Editing a nanobody against a Streptomyces helix-turn-helix regulator

The target is a helix-turn-helix transcriptional regulator from Streptomyces.

Target sequence: MSPSLLSQRDAAAVCGVSRSTIRRRRDAGRFPNAVQDGVLGWLIPEDDLRAAGLQLSRSAVPAGRIEAD

Starting nanobody, numbered straight along the chain: QVQLQESGGGLVQAGGSLRLSCTVSGRTGENYYDGWFRQAAGKGREFVAAMRGSDGKTYHTDSVKGRFTISKDSAKNTMYLQMNSLKPEDTAVYYCAHREYYYSGGYYTFQYNWGQGTQVTVSS

Backbone model:
Amino acid sequence: MSPSLLSQRDAAAVCGVSRSTIRRRRDAGRFPNAVQDGVLGWLIPEDDLRAAGLQLSRSAVPAGRIEAD
Amino acid sequence: QVQLQESGGGLVQAGGSLRLSCTVSGRTGENYYDGWFRQAAGKGREFVAAMRGSDGKTYHTDSVKGRFTISKDSAKNTMYLQMNSLKPEDTAVYYCAHREYYYSGGYYTFQYNWGQGTQVTVSS
């Protein structure tokens, strides 16, 4: 099964932390399998979020659209 | 399951051209981006170019704009990367990539499928 990844925005929402918290942890190397996608931005595996000690839960806040322009 | 097969890598002199091909099979729907990443020795995997499945819009990283062009032949399920004006810093293993996405639970999730990679070496 291919691993599932989230944008930084959606990772923050699902984990209940700020976007800047996600960014700082990525910068510190806490998400070793993150992909910098030139269209989609940084994408972070759900497993990396869990390994970094974050809990993922469904949020009522809708995700933004992913169309790039 | 989506499967990718790259070809077209090789050794080329600086200033030269090379065309990479990637056959992508097993796609469903239009919610995907197909494209190319590269990985030079000692570096992480870097985005190069992509094409959106729904409308064919193309994207290129700044360092390759004007030199590399992504395209496709839908009848052959084949995506291409035309690389012109090659430089030694373009030396890398080039991977084709298929990125699917879907909306669930209030957020988008992404899955990547990667090819095996093809070596491009640009000599001075």

All structures and outcomes here are predictions from a model, and none has been tested in the laboratory.

What does R52A do to predicted affinity for the target? It raises it. This CDR2 position has no lasting contact with the target as either arginine or alanine, so the effect is probably indirect. Elsewhere, the binder's R99 settles against target D37 and L40, and its W114 against target V35, while its Y33, F37 and F47 each give up some packing. The R52A design becomes the reference on which further edits are made.

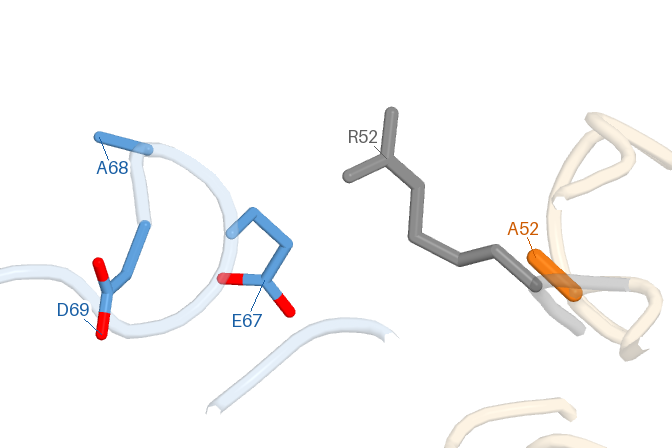
R52A near target E67, A68 and D69, with the old side chain in gray, the new one in orange and target residues in blue. Here and below, any dashes link polar atoms that lie close in one sampled model; the text counts only contacts that most of the models share.

So if I introduce G106H+Q111T+Y112H, does predicted binding go down? Yes, it drops sharply, and the model cannot place the binder with confidence. All three edits are in CDR3. In the reference, G106 only grazes the target, Q111 rests on target S2, and Y112 packs against V35 and hydrogen bonds to D37 and S2. A shorter histidine may fail to span that site, but the edits cannot be judged separately. The reference stays.

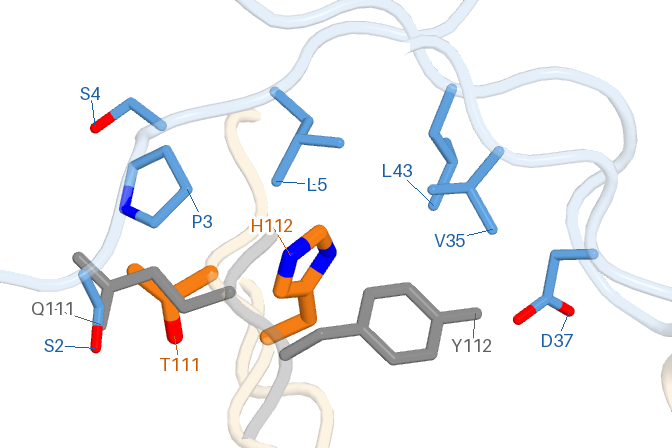
Y112H and Q111T with target S2, L5, V35, D37 and L43.

Say we engineer Y59M into the binder: gain, loss or no real change in predicted binding? A loss. Y59 in CDR2 lies against V39 in a target loop, and methionine keeps that contact while also reaching G38. Lost contacts do not explain the result, though a flat, rigid ring may suit this loop better than a flexible chain. We keep the tyrosine.

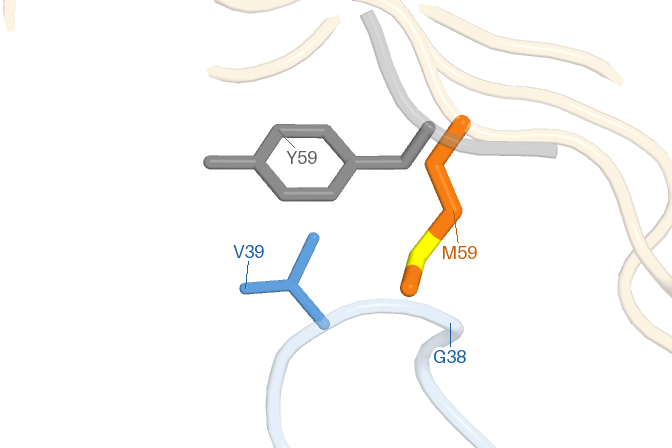
Y59M with target G38 and V39.

What does Y107F+Y112R do to modelled affinity? It lowers it greatly. The pose shifts, and position 107 moves from target D10, A13 and V14 to S4, L6, E46, L56 and R58. Arginine at 112 finds no stable partner, even though the tyrosine it replaces bonded to the acidic D37. The binder's F37 and R99 also lose packing. Removing the ring at 112 is a plausible cause, although Y107F may contribute. Neither edit is kept.

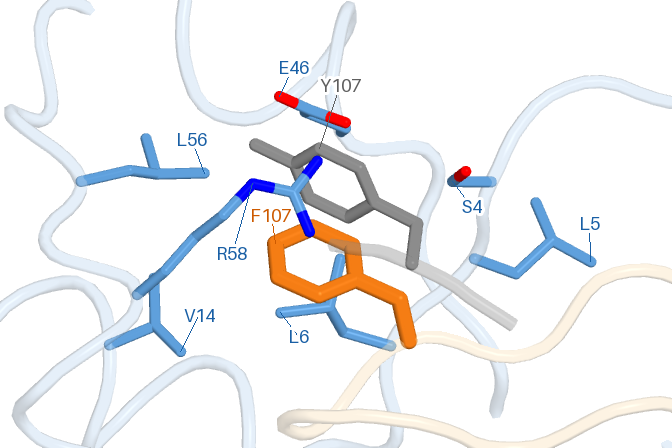
Y107F with target L6, V14, E46, L56 and R58, the old binder laid onto the new pose.

If I introduce Y103E, does predicted binding go down? Yes, it drops. Y103 in CDR3 only brushes target A63, whereas glutamate packs against it. The binder's Y108 and Y112 gain some packing, and its Q111 leaves target S2. The contacts give no clear explanation, but an alanine offers a charged group nothing to pair with, which may make the closer approach costly. The reference is unchanged.

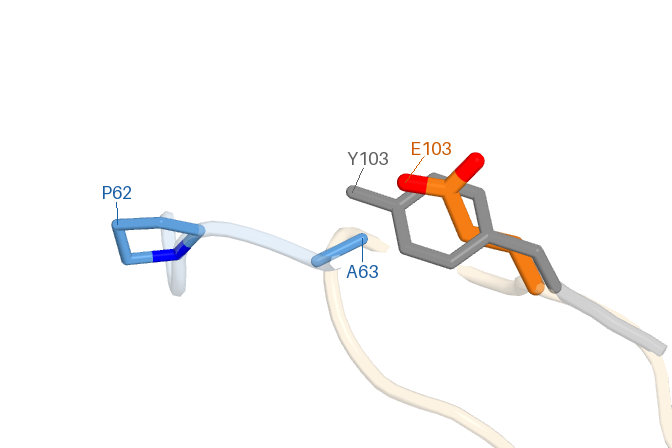
Y103E with target P62 and A63.

Say we build in Y108E+T109Y+F110L: is a gain or a loss expected? A large loss. In this stretch of CDR3, Y109 gains packing on target S4, L6 and E46 and a hydrogen bond to E46. However, E108 loses the tyrosine's packing on A63 and I66 and sits near the like-charged D10. L110 keeps the backbone hydrogen bond to target L5 but no longer packs on L5 or I66, and the binder's hold on target S2 goes too. Together these costs seem to outweigh the new contacts, and the edits are dropped.

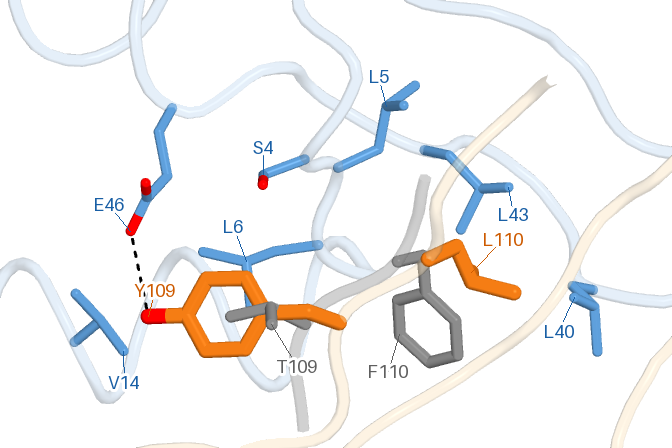
F110L and T109Y with target S4, L5, L6, L40, L43 and E46.

What does T109G+N113D do to predicted affinity? It lowers it by a wide margin. The contacts change too little to say why: position 109 skims the target before and after, D113 hydrogen bonds to target S2 as the asparagine did, and the binder's Q111 slips off S2. Glycine could loosen the backbone next to F110, which pairs with a target strand, or the added charge could be unfavorable. The reference stands.

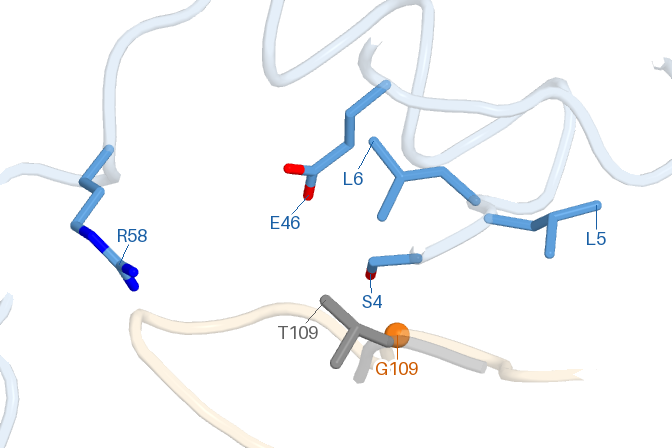
T109G with target S4, L5, L6, E46 and R58.

So if I introduce G106Q+Y108R, does modelled binding go down? Yes, it falls. Glutamine at 106 makes as little contact as glycine did. Arginine at 108 gives up the tyrosine's packing on target A63 and I66, and it meets D10 through a backbone hydrogen bond with no salt bridge. The packing shifts that accompanied R52A also reverse. The new side chains seem to offer little in return for the lost ring, and neither is carried forward.

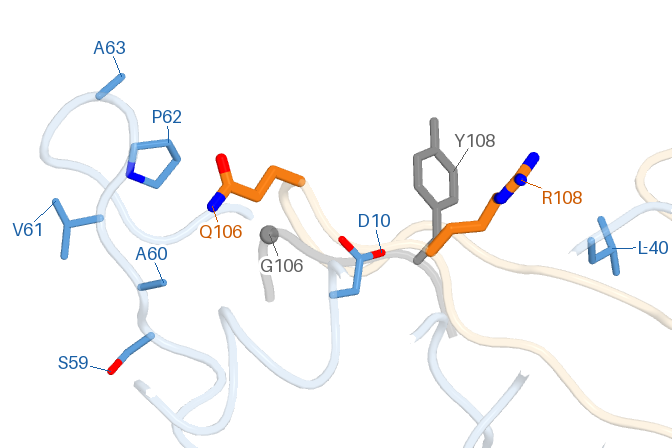
Y108R and G106Q with target D10, A60, P62 and A63.

Say we engineer in T109I+F110Y: gain, loss or no real change in the prediction? A gain. Isoleucine packs against target S4, where threonine had only glancing contacts nearby. Y110 loses touch with target I66 but preserves the backbone hydrogen bond to L5 and the packing on L5, L40 and L43. Isoleucine favors an extended backbone and may steady this pairing while tyrosine keeps a ring on the leucines, though either edit could be responsible. Both join R52A in the new reference.

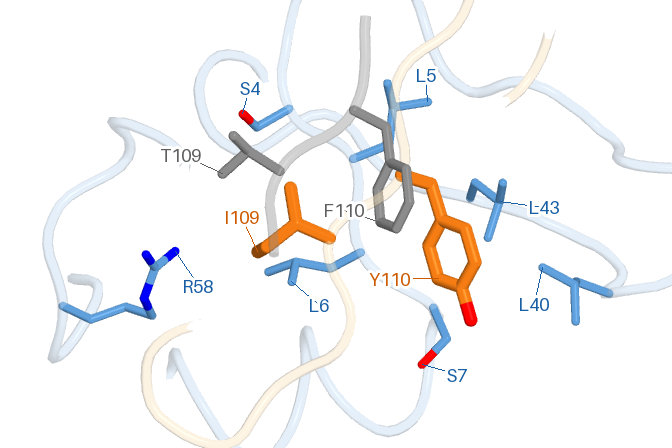
F110Y and T109I with target S4, L5, L6, L40 and L43.

What does T28Y+A52M+Y107L do to computed affinity? It raises it. In CDR1, Y28 packs on target R65, where threonine had no regular partner. Leucine at 107 keeps the contacts with D10 and V14 and adds L6 and R58, a partly hydrophobic patch that may suit its branched shape. M52 stays clear of the target. The binder's E100 also forms a salt bridge with R65 and its Y33 hydrogen bonds to D37, while its W114 leaves V35. The gain belongs to the set, and all three edits enter the reference.

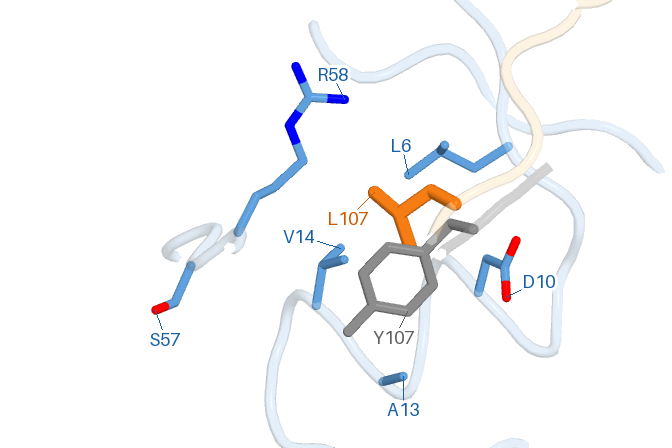
Y107L with target L6, D10, V14 and R58.

If I introduce Y33F+Y59N+L107G, does predicted binding go down? Yes, steeply, and the pose moves. Without its hydroxyl, F33 in CDR1 cannot hydrogen bond to target D37, and its packing on D37 and V39 disappears too. N59 trades packing on V39 for a hydrogen bond to the backbone of G38. Glycine at 107 has no side chain to cover L6, V14 and R58. The binder's M52 reaches V39, but this apparently cannot offset losses spread across the three CDRs. We keep the reference.

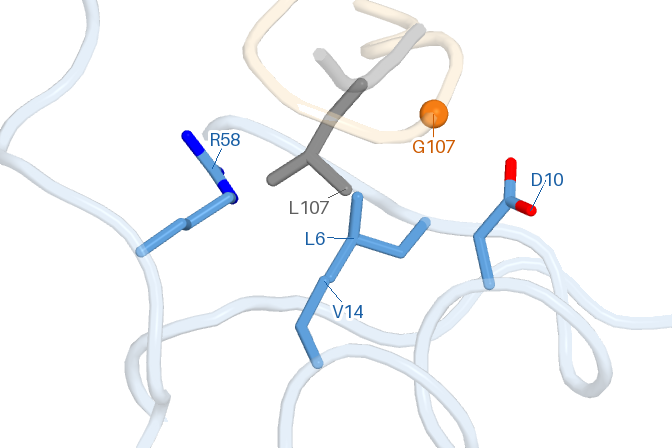
L107G with target L6, D10, V14 and R58.

Say we make Y110T: gain, loss or no real change in expected binding? A loss. Threonine retains the backbone hydrogen bond to target L5 and still packs on L43, but it no longer covers L5 or L40. The binder's Y101 moves onto L40 without restoring the predicted strength. This single edit suggests that backbone pairing is only part of the job at 110, and that a large ring over the leucines matters too. Y110 stays.

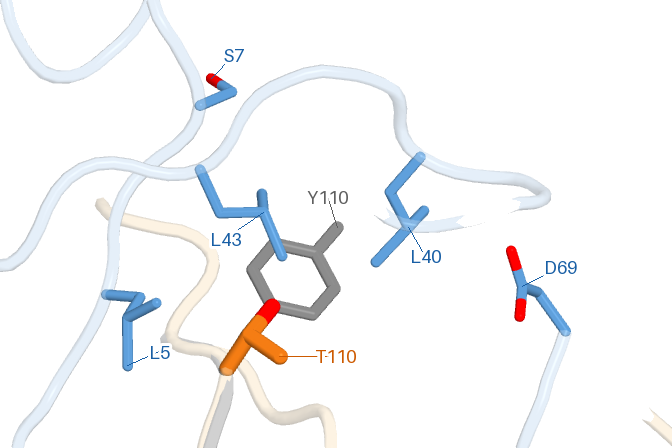
Y110T with target L5, L40 and L43.

What does Y108K do to predicted affinity? It lowers it. In this reference, Y108 makes a backbone hydrogen bond to target D10. Lysine loses that bond and only hovers near L5, L6 and D10, with no salt bridge. The binder's Q111 also loses its hydrogen bond to target S4, and its Y112 comes off L5. The tyrosine may help hold CDR3 in shape, and it is retained.

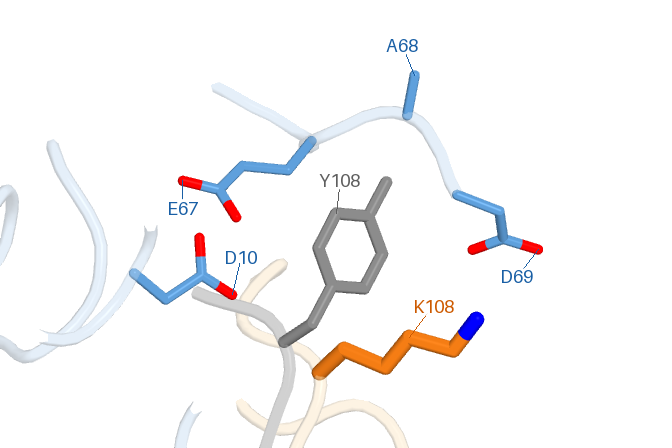
Y108K with target D10, E67, A68 and D69.

So if I introduce Y59F+Y112H, does modelled binding go down? Yes, drastically, and no reliable pose emerges. In the reference, Y59 rests on target V39, a contact that phenylalanine could in principle keep. Y112 packs on L5, V35 and L43 and hydrogen bonds to D37, a combination that the smaller, more polar histidine may not reproduce. Suspicion therefore falls on Y112H, though it is not tested alone. Both edits are discarded.

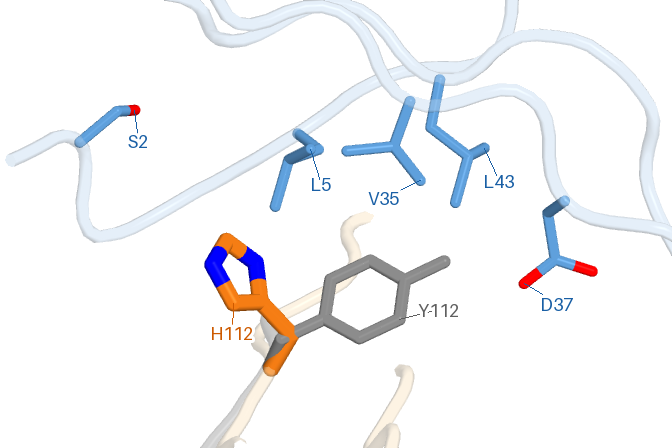
Y112H with target L5, V35, D37 and L43.

Say we engineer in Y59S+Y110F+Y112R: is a gain or a loss predicted? A large loss, again with no trustworthy pose to inspect. Serine removes the ring that lay on target V39, and arginine puts a charge where Y112 met hydrophobic side chains. Phenylalanine at 110 was compatible with earlier references, so it seems the least likely cause. The reference remains as it is.

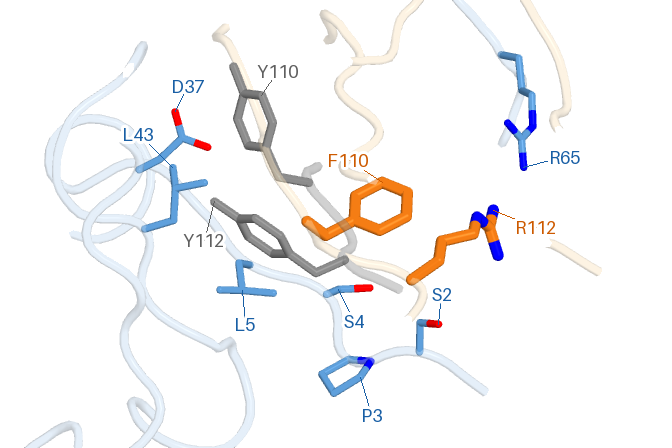
Y110F and Y112R with target S2, L5, D37 and L43, the variant laid onto the earlier design's pose.

What does Y33R+Y103W+Y110F do to predicted affinity? It lowers it. R33 forms a salt bridge with target D37 but gives up the tyrosine's packing on D37 and V39. W103 packs on I66, which tyrosine only grazed, and F110 keeps the same contacts as Y110. The binder's R99 already pairs with D37, so another positive charge may add less than the ring did, though the other edits could share the blame. None is kept.

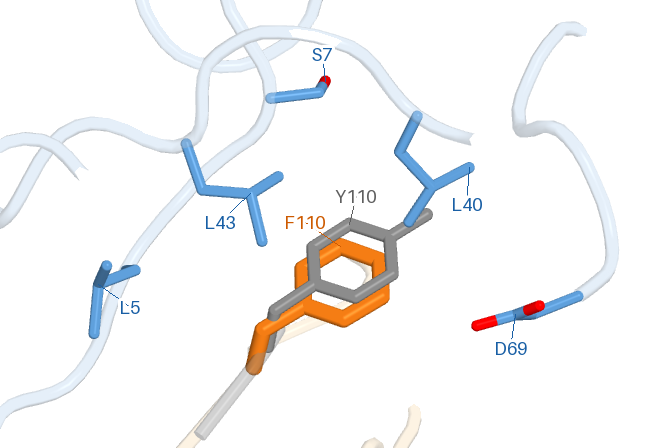
Y110F with target L5, L40 and L43.

The best design overall carries T28Y+R52M+Y107L+T109I+F110Y. It is predicted to bind much better than the starting nanobody, and its modelled interface is confident.

Final sequence: QVQLQESGGGLVQAGGSLRLSCTVSGRYGENYYDGWFRQAAGKGREFVAAMMGSDGKTYHTDSVKGRFTISKDSAKNTMYLQMNSLKPEDTAVYYCAHREYYYSGGLYIYQYNWGQGTQVTVSS

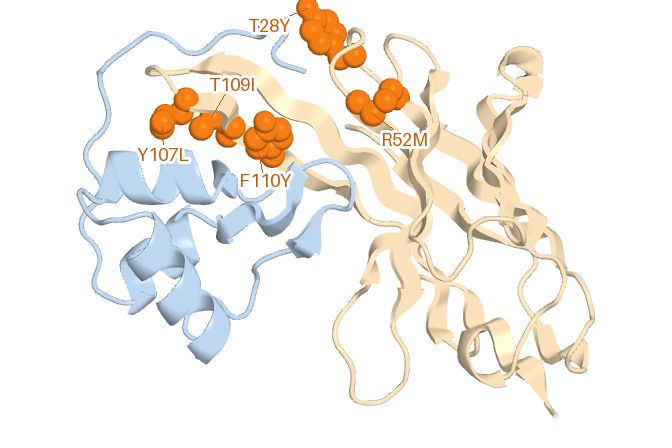
The whole final complex, with the target in pale blue, the binder in pale orange and side chains that differ from the start as orange spheres.

The predictions favor a binder whose CDR3 pairs with the target's backbone at L5 and lays aromatic rings over L5, V35, L40 and L43. That means a large ring at binder position 110 and tyrosine at 112, whose hydroxyl can also reach target D37. Every design that replaces Y112 fares far worse, though always alongside other edits. Nearby, the favored combinations have isoleucine at 109 against target S4, leucine at 107 against L6 and V14, and tyrosine at 108, with the polar Q111 and N113 bonding to target S2.

Around target D37 and V39, the models favor the binder's tyrosines at 33 and 59 and its salt bridge from R99, with framework F37 and F47 resting on target V35 and G38. At target R65, the best design offers the rings of Y28 and Y102 and the charge of E100. Binder position 52 makes no lasting contact there or anywhere else in that design, and the predictions prefer alanine at 52 to the original arginine, with methionine also tolerated. They argue against shrinking the ring at 110, replacing Y59 with methionine, and swapping the interface tyrosines for charged side chains, even beside an opposite charge. Glycine at 107 or 109 is also suspect, though the evidence comes only from combined edits.